# A two-helix minibinder for an HTH hxlR-type protein

The surface this binder covers is built from several helices and neighboring loops of a bacterial HTH hxlR-type domain-containing protein. Tryptophans, leucines and a phenylalanine lie there among charged side chains and exposed backbone. The binder, 67 residues long, lays two helices across it.

Target sequence: MACPIARSLERVGEWWSMLILRDALRGTTRFDDFQAGLGIAPNMLSRRLKALVAAGLLEKRRYSDRPPRYEYVPTECGRDFRPVLQTLLAWGNRHFAPDGPRVRIVDTETGETAEPIVVDRRTGRPLSDPVFRTVYGRPAGQPQDGTA

Starting binder: SEERRAILRRKQELAEAFERGGDRINEYVDRNEGDPEALRRAFREFWRLAQDFLRENDELTEELRRQ

Here is the predicted structure of the unmutated complex.
Amino acid sequence: MACPIARSLERVGEWWSMLILRDALRGTTRFDDFQAGLGIAPNMLSRRLKALVAAGLLEKRRYSDRPPRYEYVPTECGRDFRPVLQTLLAWGNRHFAPDGPRVRIVDTETGETAEPIVVDRRTGRPLSDPVFRTVYGRPAGQPQDGTA
Amino acid sequence: SEERRAILRRKQELAEAFERGGDRINEYVDRNEGDPEALRRAFREFWRLAQDFLRENDELTEELRRQ
């Protein structure tokens, strides 16, 4: 499992980071509310929030001056992670929940469980279509380093 | 209140159990480095552990709201 995606998942042993980001995307912003919601130890929460800010998924924003108080708010990059979380949930439920899912994404008008797919935005084709393949290196026609 | 503090303590204990479970799974992966079947099993166990944590944590959240 040498692909970049697998390396990210292995590095994570950081399930807390995923759960914190999920709660932030659902509107949690304050340290005490993250802690109360998840039961996570304060030192661990502090480290995970710092990592999420450093990764550019959250931003730390001061909302009070005396005393200084902070909120953690998703960035555009962080908000774009929402479909990744949704796809991850569906994937895990399909392959790793043989007794059925504990958590589902539902269409509130129909009651049906959502089944996400990933498509190319330009063509609408599923990325599973064999016309798509992964390539490495810089796109054709770009100048080499130092030649721009 | 004392009831709210007790619920929050139970959430903390649940989080600690979740961390211990994750640590055991990581140790299993380390012992079985390079085995694709061990990695697949580890993903399954992590998924179950995480979903059980979320379900139990949500139950405590609902109990807290009733306070």

All structures and binding effects here are computed, not measured, and may be mistaken. Each step makes one or more replacements in the best design so far and is compared with it. Replacements always refer to the binder.

## Target W16 and F96

Q: Step 1 makes A15I in helix 1. What does a larger hydrophobic side chain do here?

A: Predicted affinity decreases. Binder A15 rests against target W16 and G39, and isoleucine also reaches target I40. But binder F18 loses contact with target W16 and L19, and binder E19 loses its hydrogen bond to W16. The branched side chain may push its neighbors out of place, so alanine stays.

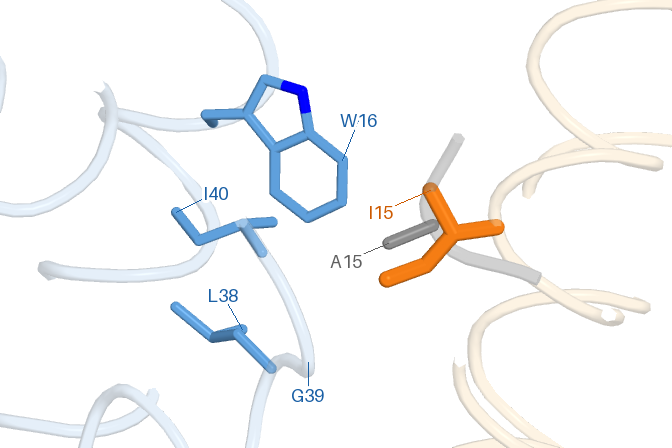
A15I beside target W16, L38, G39 and I40, with the old side chain gray, the new one orange and target residues blue. In every panel, a dashed line is a polar contact in that particular model; a bond that most other predictions lack is treated as absent in the text.

Q: How does step 2, A15M+F43W+Q51Y, fare?

A: It is far less likely to bind, by the model, and has no reliable pose. Before, binder A15 touched target W16, F43 touched target F96, and Q51 hydrogen-bonded to target N93 and the backbone of R102 and V103. All three side chains grow, so crowding is plausible, but none can be singled out.

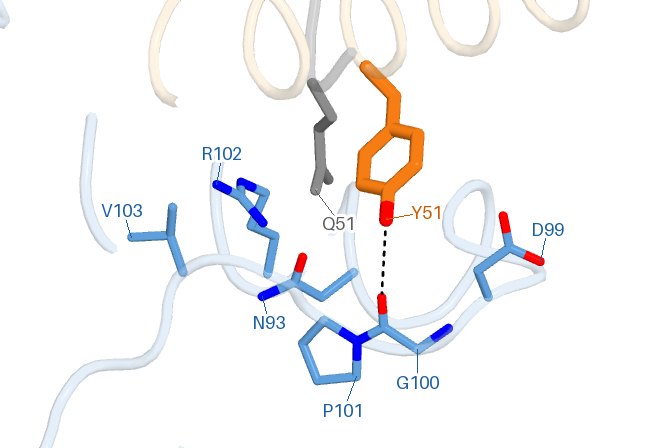
Q51Y near target N93, P101, R102 and V103.

Q: What follows from F43Y+W47D+L54W in step 3?

A: Predicted affinity falls sharply, and the binder cannot be placed with confidence. Binder W47 lay against target L88, L89, G92 and F96 and hydrogen-bonded to N93. A short, charged aspartate is a poor substitute on that oily surface, though the changes beside target F96 and L19 may also contribute.

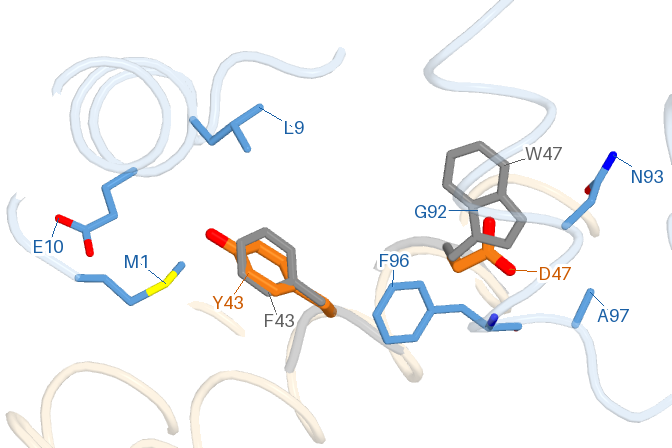
W47D and F43Y laid onto the earlier pose, near target L9, E10, G92, N93 and F96.

## The patch around target L19

Q: Can leucine stand in for phenylalanine, as F53L asks in step 4?

A: The calculation strongly disfavors it and finds no dependable pose. Binder F53 spans target W16, L19 and L38. Leucine is also hydrophobic, which suggests that this site needs the reach or flat face of a ring.

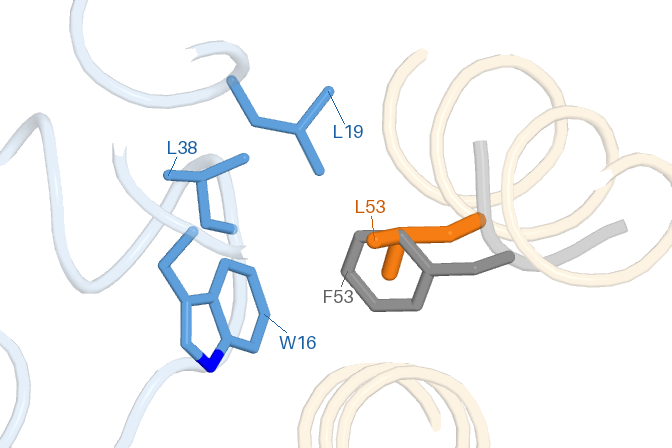
F53L beside target W16, L19 and L38.

Q: Step 5 makes the reverse swap next door, L54F. What happens?

A: This is expected to be a much weaker binder, again with no trustworthy pose. Binder L54 sits against target L19, where a rigid ring may not fit.

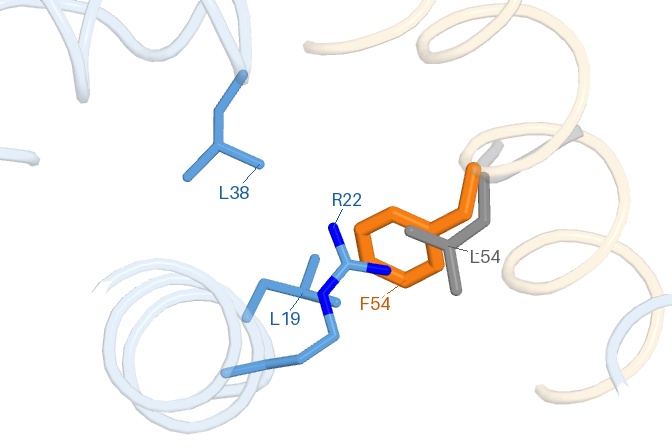
L54F laid onto the earlier pose, near target L19, R22 and L38.

Q: What about F18E+F46Y+F53E in step 6?

A: Predicted affinity is far lower, and the placement is uncertain. The original rings together covered target W15, W16, L19 and L38. Burying glutamates there would probably cost them their water without offering a countercharge. The effect of F46Y cannot be separated.

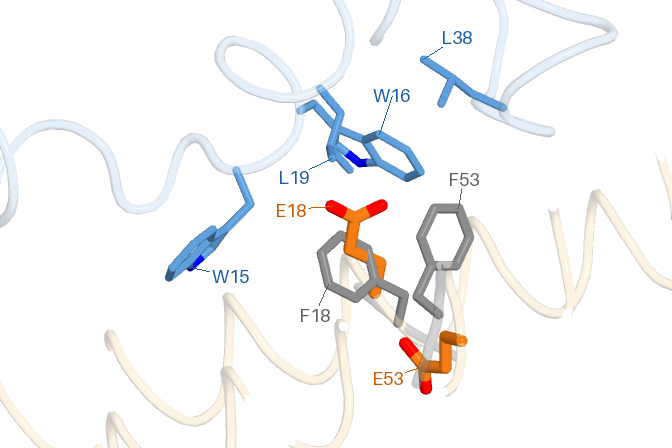
F18E and F53E laid onto the earlier pose, near target W15, W16, L19 and L38.

Q: Step 7 adds a hydroxyl with F53Y. How does it compare?

A: Predicted affinity increases. Tyrosine keeps the packing against target W16 and L19 and now hydrogen-bonds to the backbone of target L38, although binder L54 loses contact with target L19. A ring with a polar tip seems to suit a hydrophobic patch edged by exposed backbone. F53Y is carried forward.

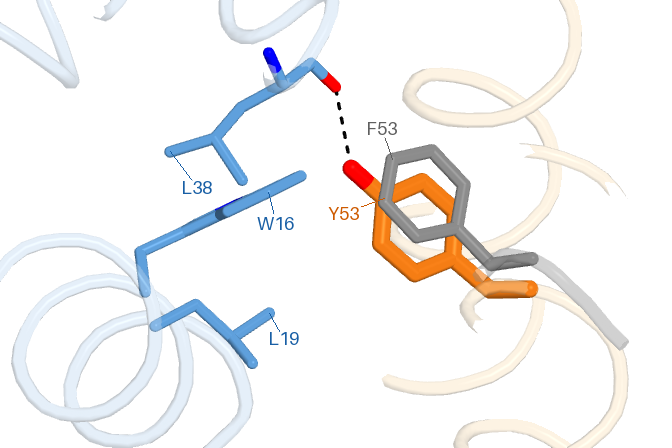
F53Y beside target W16, L19 and L38.

## The flanks at target R102 and E10

Q: Binder R55 lies close to target R102. What does R55Y do in step 8?

A: Predicted affinity is lower. Tyrosine still rests on R102 and removes the pairing of positive charges, while binder K11 gains a hydrogen bond to the backbone of target A36. These contacts do not explain the decline, and the replacement is set aside.

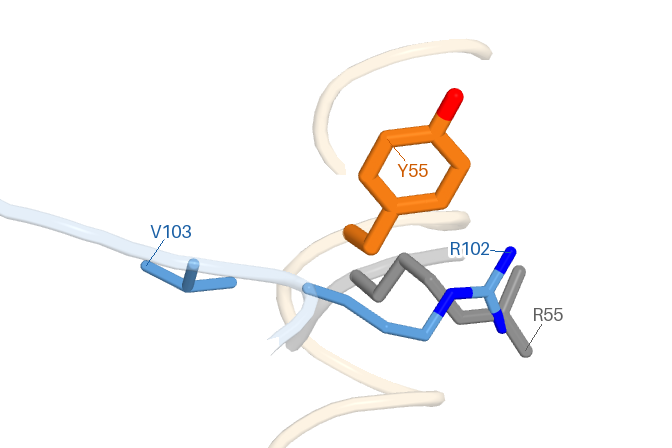
R55Y beside target R102 and V103.

Q: And in company, as L39E+F43I+R55Y in step 9?

A: The calculation favors the combination, and all three are kept. Binder F43 touched target W91 and F96; isoleucine retains F96 and meets target A6 and E10. Binder A42 and F46 also come against E10. Binder E39 brings a like charge near E10, where leucine had no lasting contact, and Y55 again rests on target R102. Since R55Y alone is disfavored, the gain probably involves the other replacements, perhaps through a closer fit to the target's first helix.

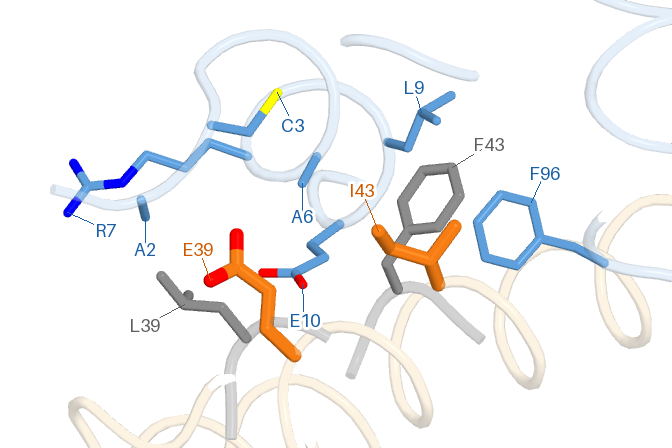
F43I and L39E near target A6, R7, L9, E10 and F96.

Q: Where does N26L+L54M+E56D lead in step 10?

A: It is expected to be a stronger binder. Binder M54 keeps leucine's contact with target L19 and extends to V103, so a flexible chain may fit where a ring seemed not to. Binder D56 forms a salt bridge with target R102 that E56 lacked, while binder D58 loses one with target R22. Binder L26 only grazes the target. No replacement earns the credit alone, and all three are carried forward.

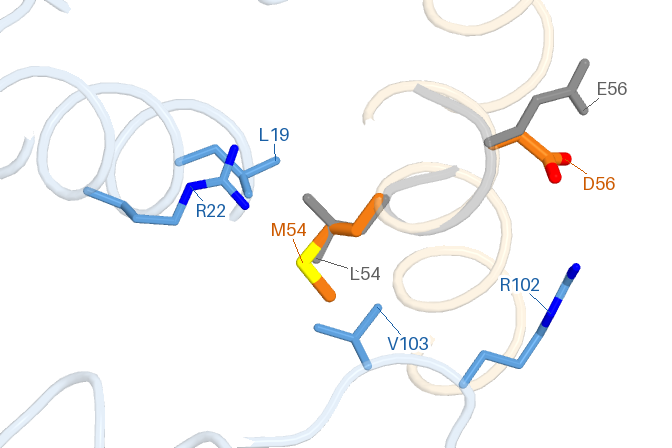
L54M and E56D near target L19, R22, R102 and V103.

## Helix 1 and target A36 to I40

Q: What is the effect of A15P+D23Q+E39Q in step 11?

A: Predicted affinity decreases steeply. Proline adds contact with target I40, but neither glutamine engages the target steadily. Binder L8 leaves target A36, binder E19 stops packing against target W16, and binder I43 leaves target E10. Proline lacks the backbone NH that a helix uses, so distortion of helix 1 is one possible cause.

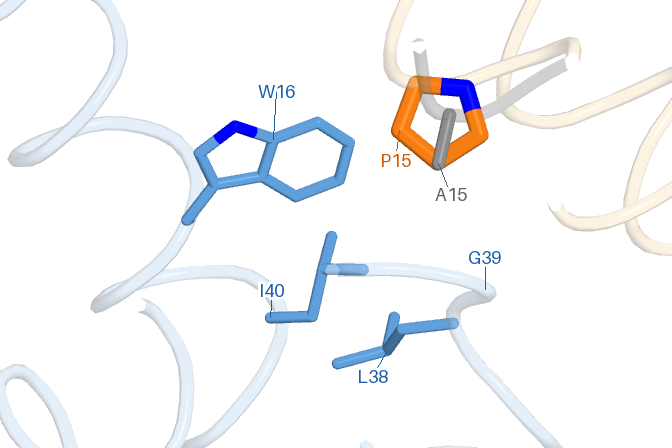
A15P beside target W16, L38, G39 and I40.

Q: Step 12 trades lysine for a ring with K11F. What results?

A: The design is less likely to bind, by the model. Binder K11 hydrogen-bonds to the backbone of target G37, whereas phenylalanine can only lean on it. The salt bridge from binder D56 to target R102 also goes. This exposed backbone appears to prefer a hydrogen-bond donor.

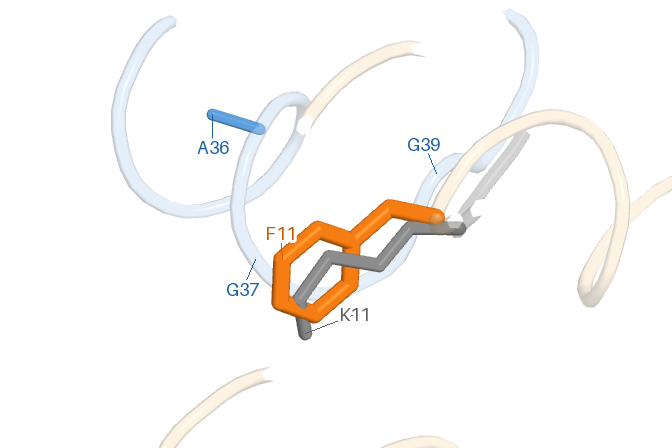
K11F beside target A36, G37 and G39.

## Helix 2 at target N93

Q: How does R40Q+Q51A+Y55E perform in step 13?

A: Predicted affinity goes down. Binder E55 gains a salt bridge with target R102, but binder D56 loses its own. Alanine cannot make Q51's hydrogen bonds to target N93 and the backbone of R102 and V103, which may be the main cost. Position 40 gives up only a glancing contact.

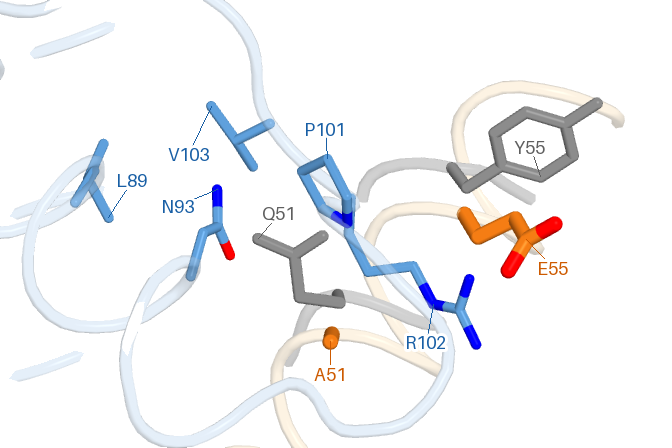
Q51A and Y55E near target L89, N93, R102 and V103.

Q: What does E19A+W47R+Q51G bring in step 14?

A: It is heavily disfavored by the calculation, with no reliable pose. The replaced side chains hydrogen-bonded to target W16 and N93, and binder W47 covered a broad hydrophobic area. Arginine brings charge to that area and glycine tends to loosen helices, so several causes are possible.

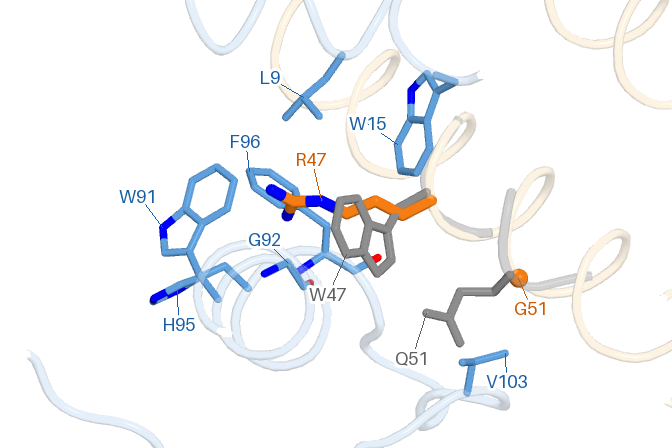
W47R and Q51G laid onto the earlier pose, near target W15, G92, F96 and V103.

## Across both helices

Q: Step 15 tries K11R+E39Y+D52N. What is the outcome?

A: A much weaker binder is expected. The binder's new arginine hydrogen-bonds to the backbone of target A36 as well as G37, but its Y39 only brushes target I5. Binder N52 turns the salt bridge with target R102 into a hydrogen bond, and binder I43 leaves target A6 and E10. Those losses may outweigh the local gain.

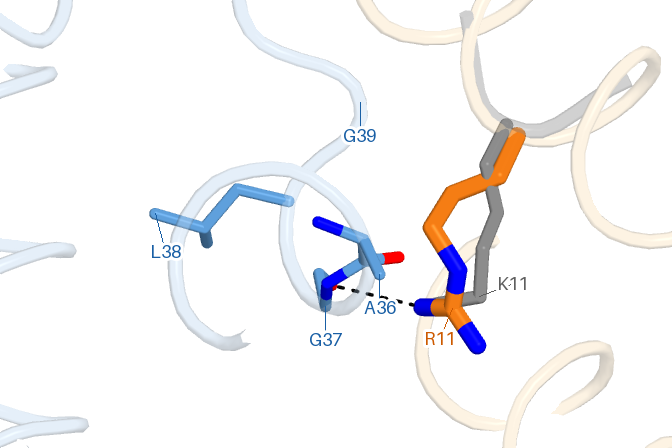
K11R beside target A36, G37, L38 and G39.

Q: What comes of Q12M+F18Y+F46L in step 16?

A: Predicted affinity is lower. Binder M12 settles on target G39, and Y18 keeps the contacts with target W15 and W16. However, binder F46 lay across target E10, R11, V12 and W15, and leucine holds none of them steadily. That loss is the likeliest explanation, though it is not isolated.

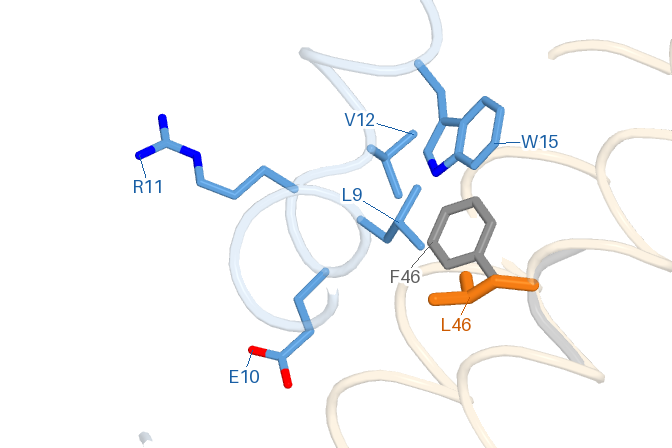
F46L near target L9, E10, R11, V12 and W15.

Q: How does Q12A+W47R+Q51A compare in step 17?

A: It is much less likely to bind, by the model, and the pose shifts. Of the target residues that tryptophan covered, binder R47 keeps only F96. Binder A51 has no stable contact, and position 12 remains marginal. Step 13 includes Q51A with a smaller decline, which casts suspicion on W47R without proving it.

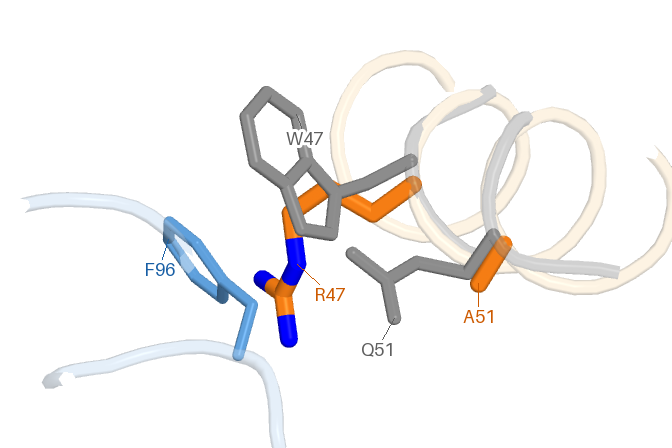
W47R and Q51A with target F96, the old binder laid onto the new pose.

Q: What happens with E39W+Y55F+N57D in step 18?

A: Predicted affinity drops a long way. Binder W39 reaches target A2, R7 and E10, but binder I43 and F46 lose E10, perhaps displaced by its bulk. Binder F55 still rests on target R102. Aspartate also lacks the amide NH with which binder N57 can bond to the backbone of target G37, and that bond disappears.

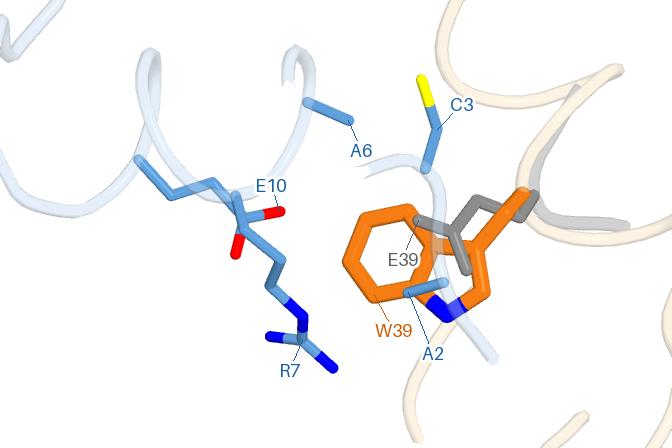
E39W near target A2, A6, R7 and E10.

Q: Step 19 makes L8M+Q51M+D56E. How does it do?

A: The calculation disfavors it. Binder M8 touches target A36 as leucine did. Binder M51 packs against target W15, L89 and V103 but gives up glutamine's hydrogen bonds, and binder E56 loses the salt bridge to target R102. Hydrophobic contact apparently does not repay these polar losses.

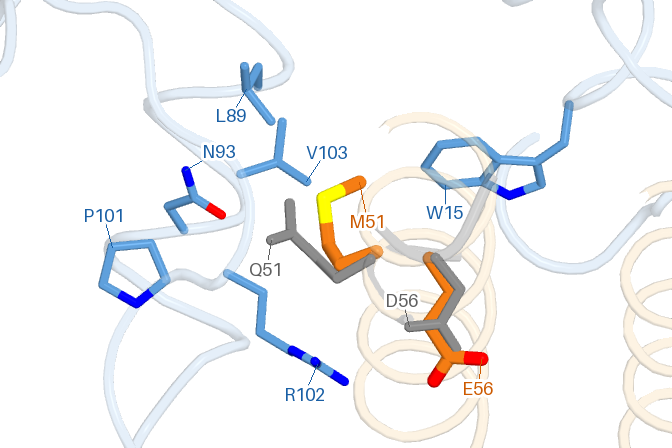
Q51M and D56E near target W15, L89, N93, R102 and V103.

## What this target wants from a binder

The best design overall comes from step 10 and carries N26L+L39E+F43I+F53Y+L54M+R55Y+E56D. Its interface is modelled with confidence, and its predicted affinity is far higher than that of the starting binder.

Final binder: SEERRAILRRKQELAEAFERGGDRILEYVDRNEGDPEAERRAIREFWRLAQDYMYDNDELTEELRRQ

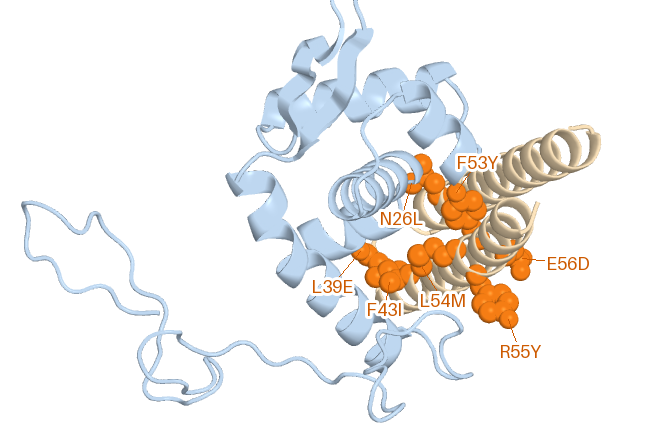
The final complex, target pale blue and binder pale orange, with side chains that differ from the start as orange spheres.

The predictions favor an aromatic center. Binder F18, F46 and W47 gather around target W15, with W47 extending to L88, L89 and F96. Binder position 53 needs a ring against target W16 and L19, best as a tyrosine that also bonds to the L38 backbone. Around this center, the favored design has a small alanine at 15, isoleucine at 43 against the target's first helix, and flexible methionine at 54.

At the rim, the predictions favor polar partners: binder K11 and N57 for the backbone of target G37, binder E19 for target W16, binder Q51 for target N93 and the nearby backbone, and binder D52 and D56 for target R102.

They disfavor charge in the aromatic center, leucine at 46 or 53, bulk or proline at 15, rings at 11 or 54, and loss of glutamine at 51. The evidence is most direct at binder positions 11, 15, 53 and 54, each changed alone; much of the rest is inferred from combinations. Throughout, a new contact has to be weighed against those lost elsewhere.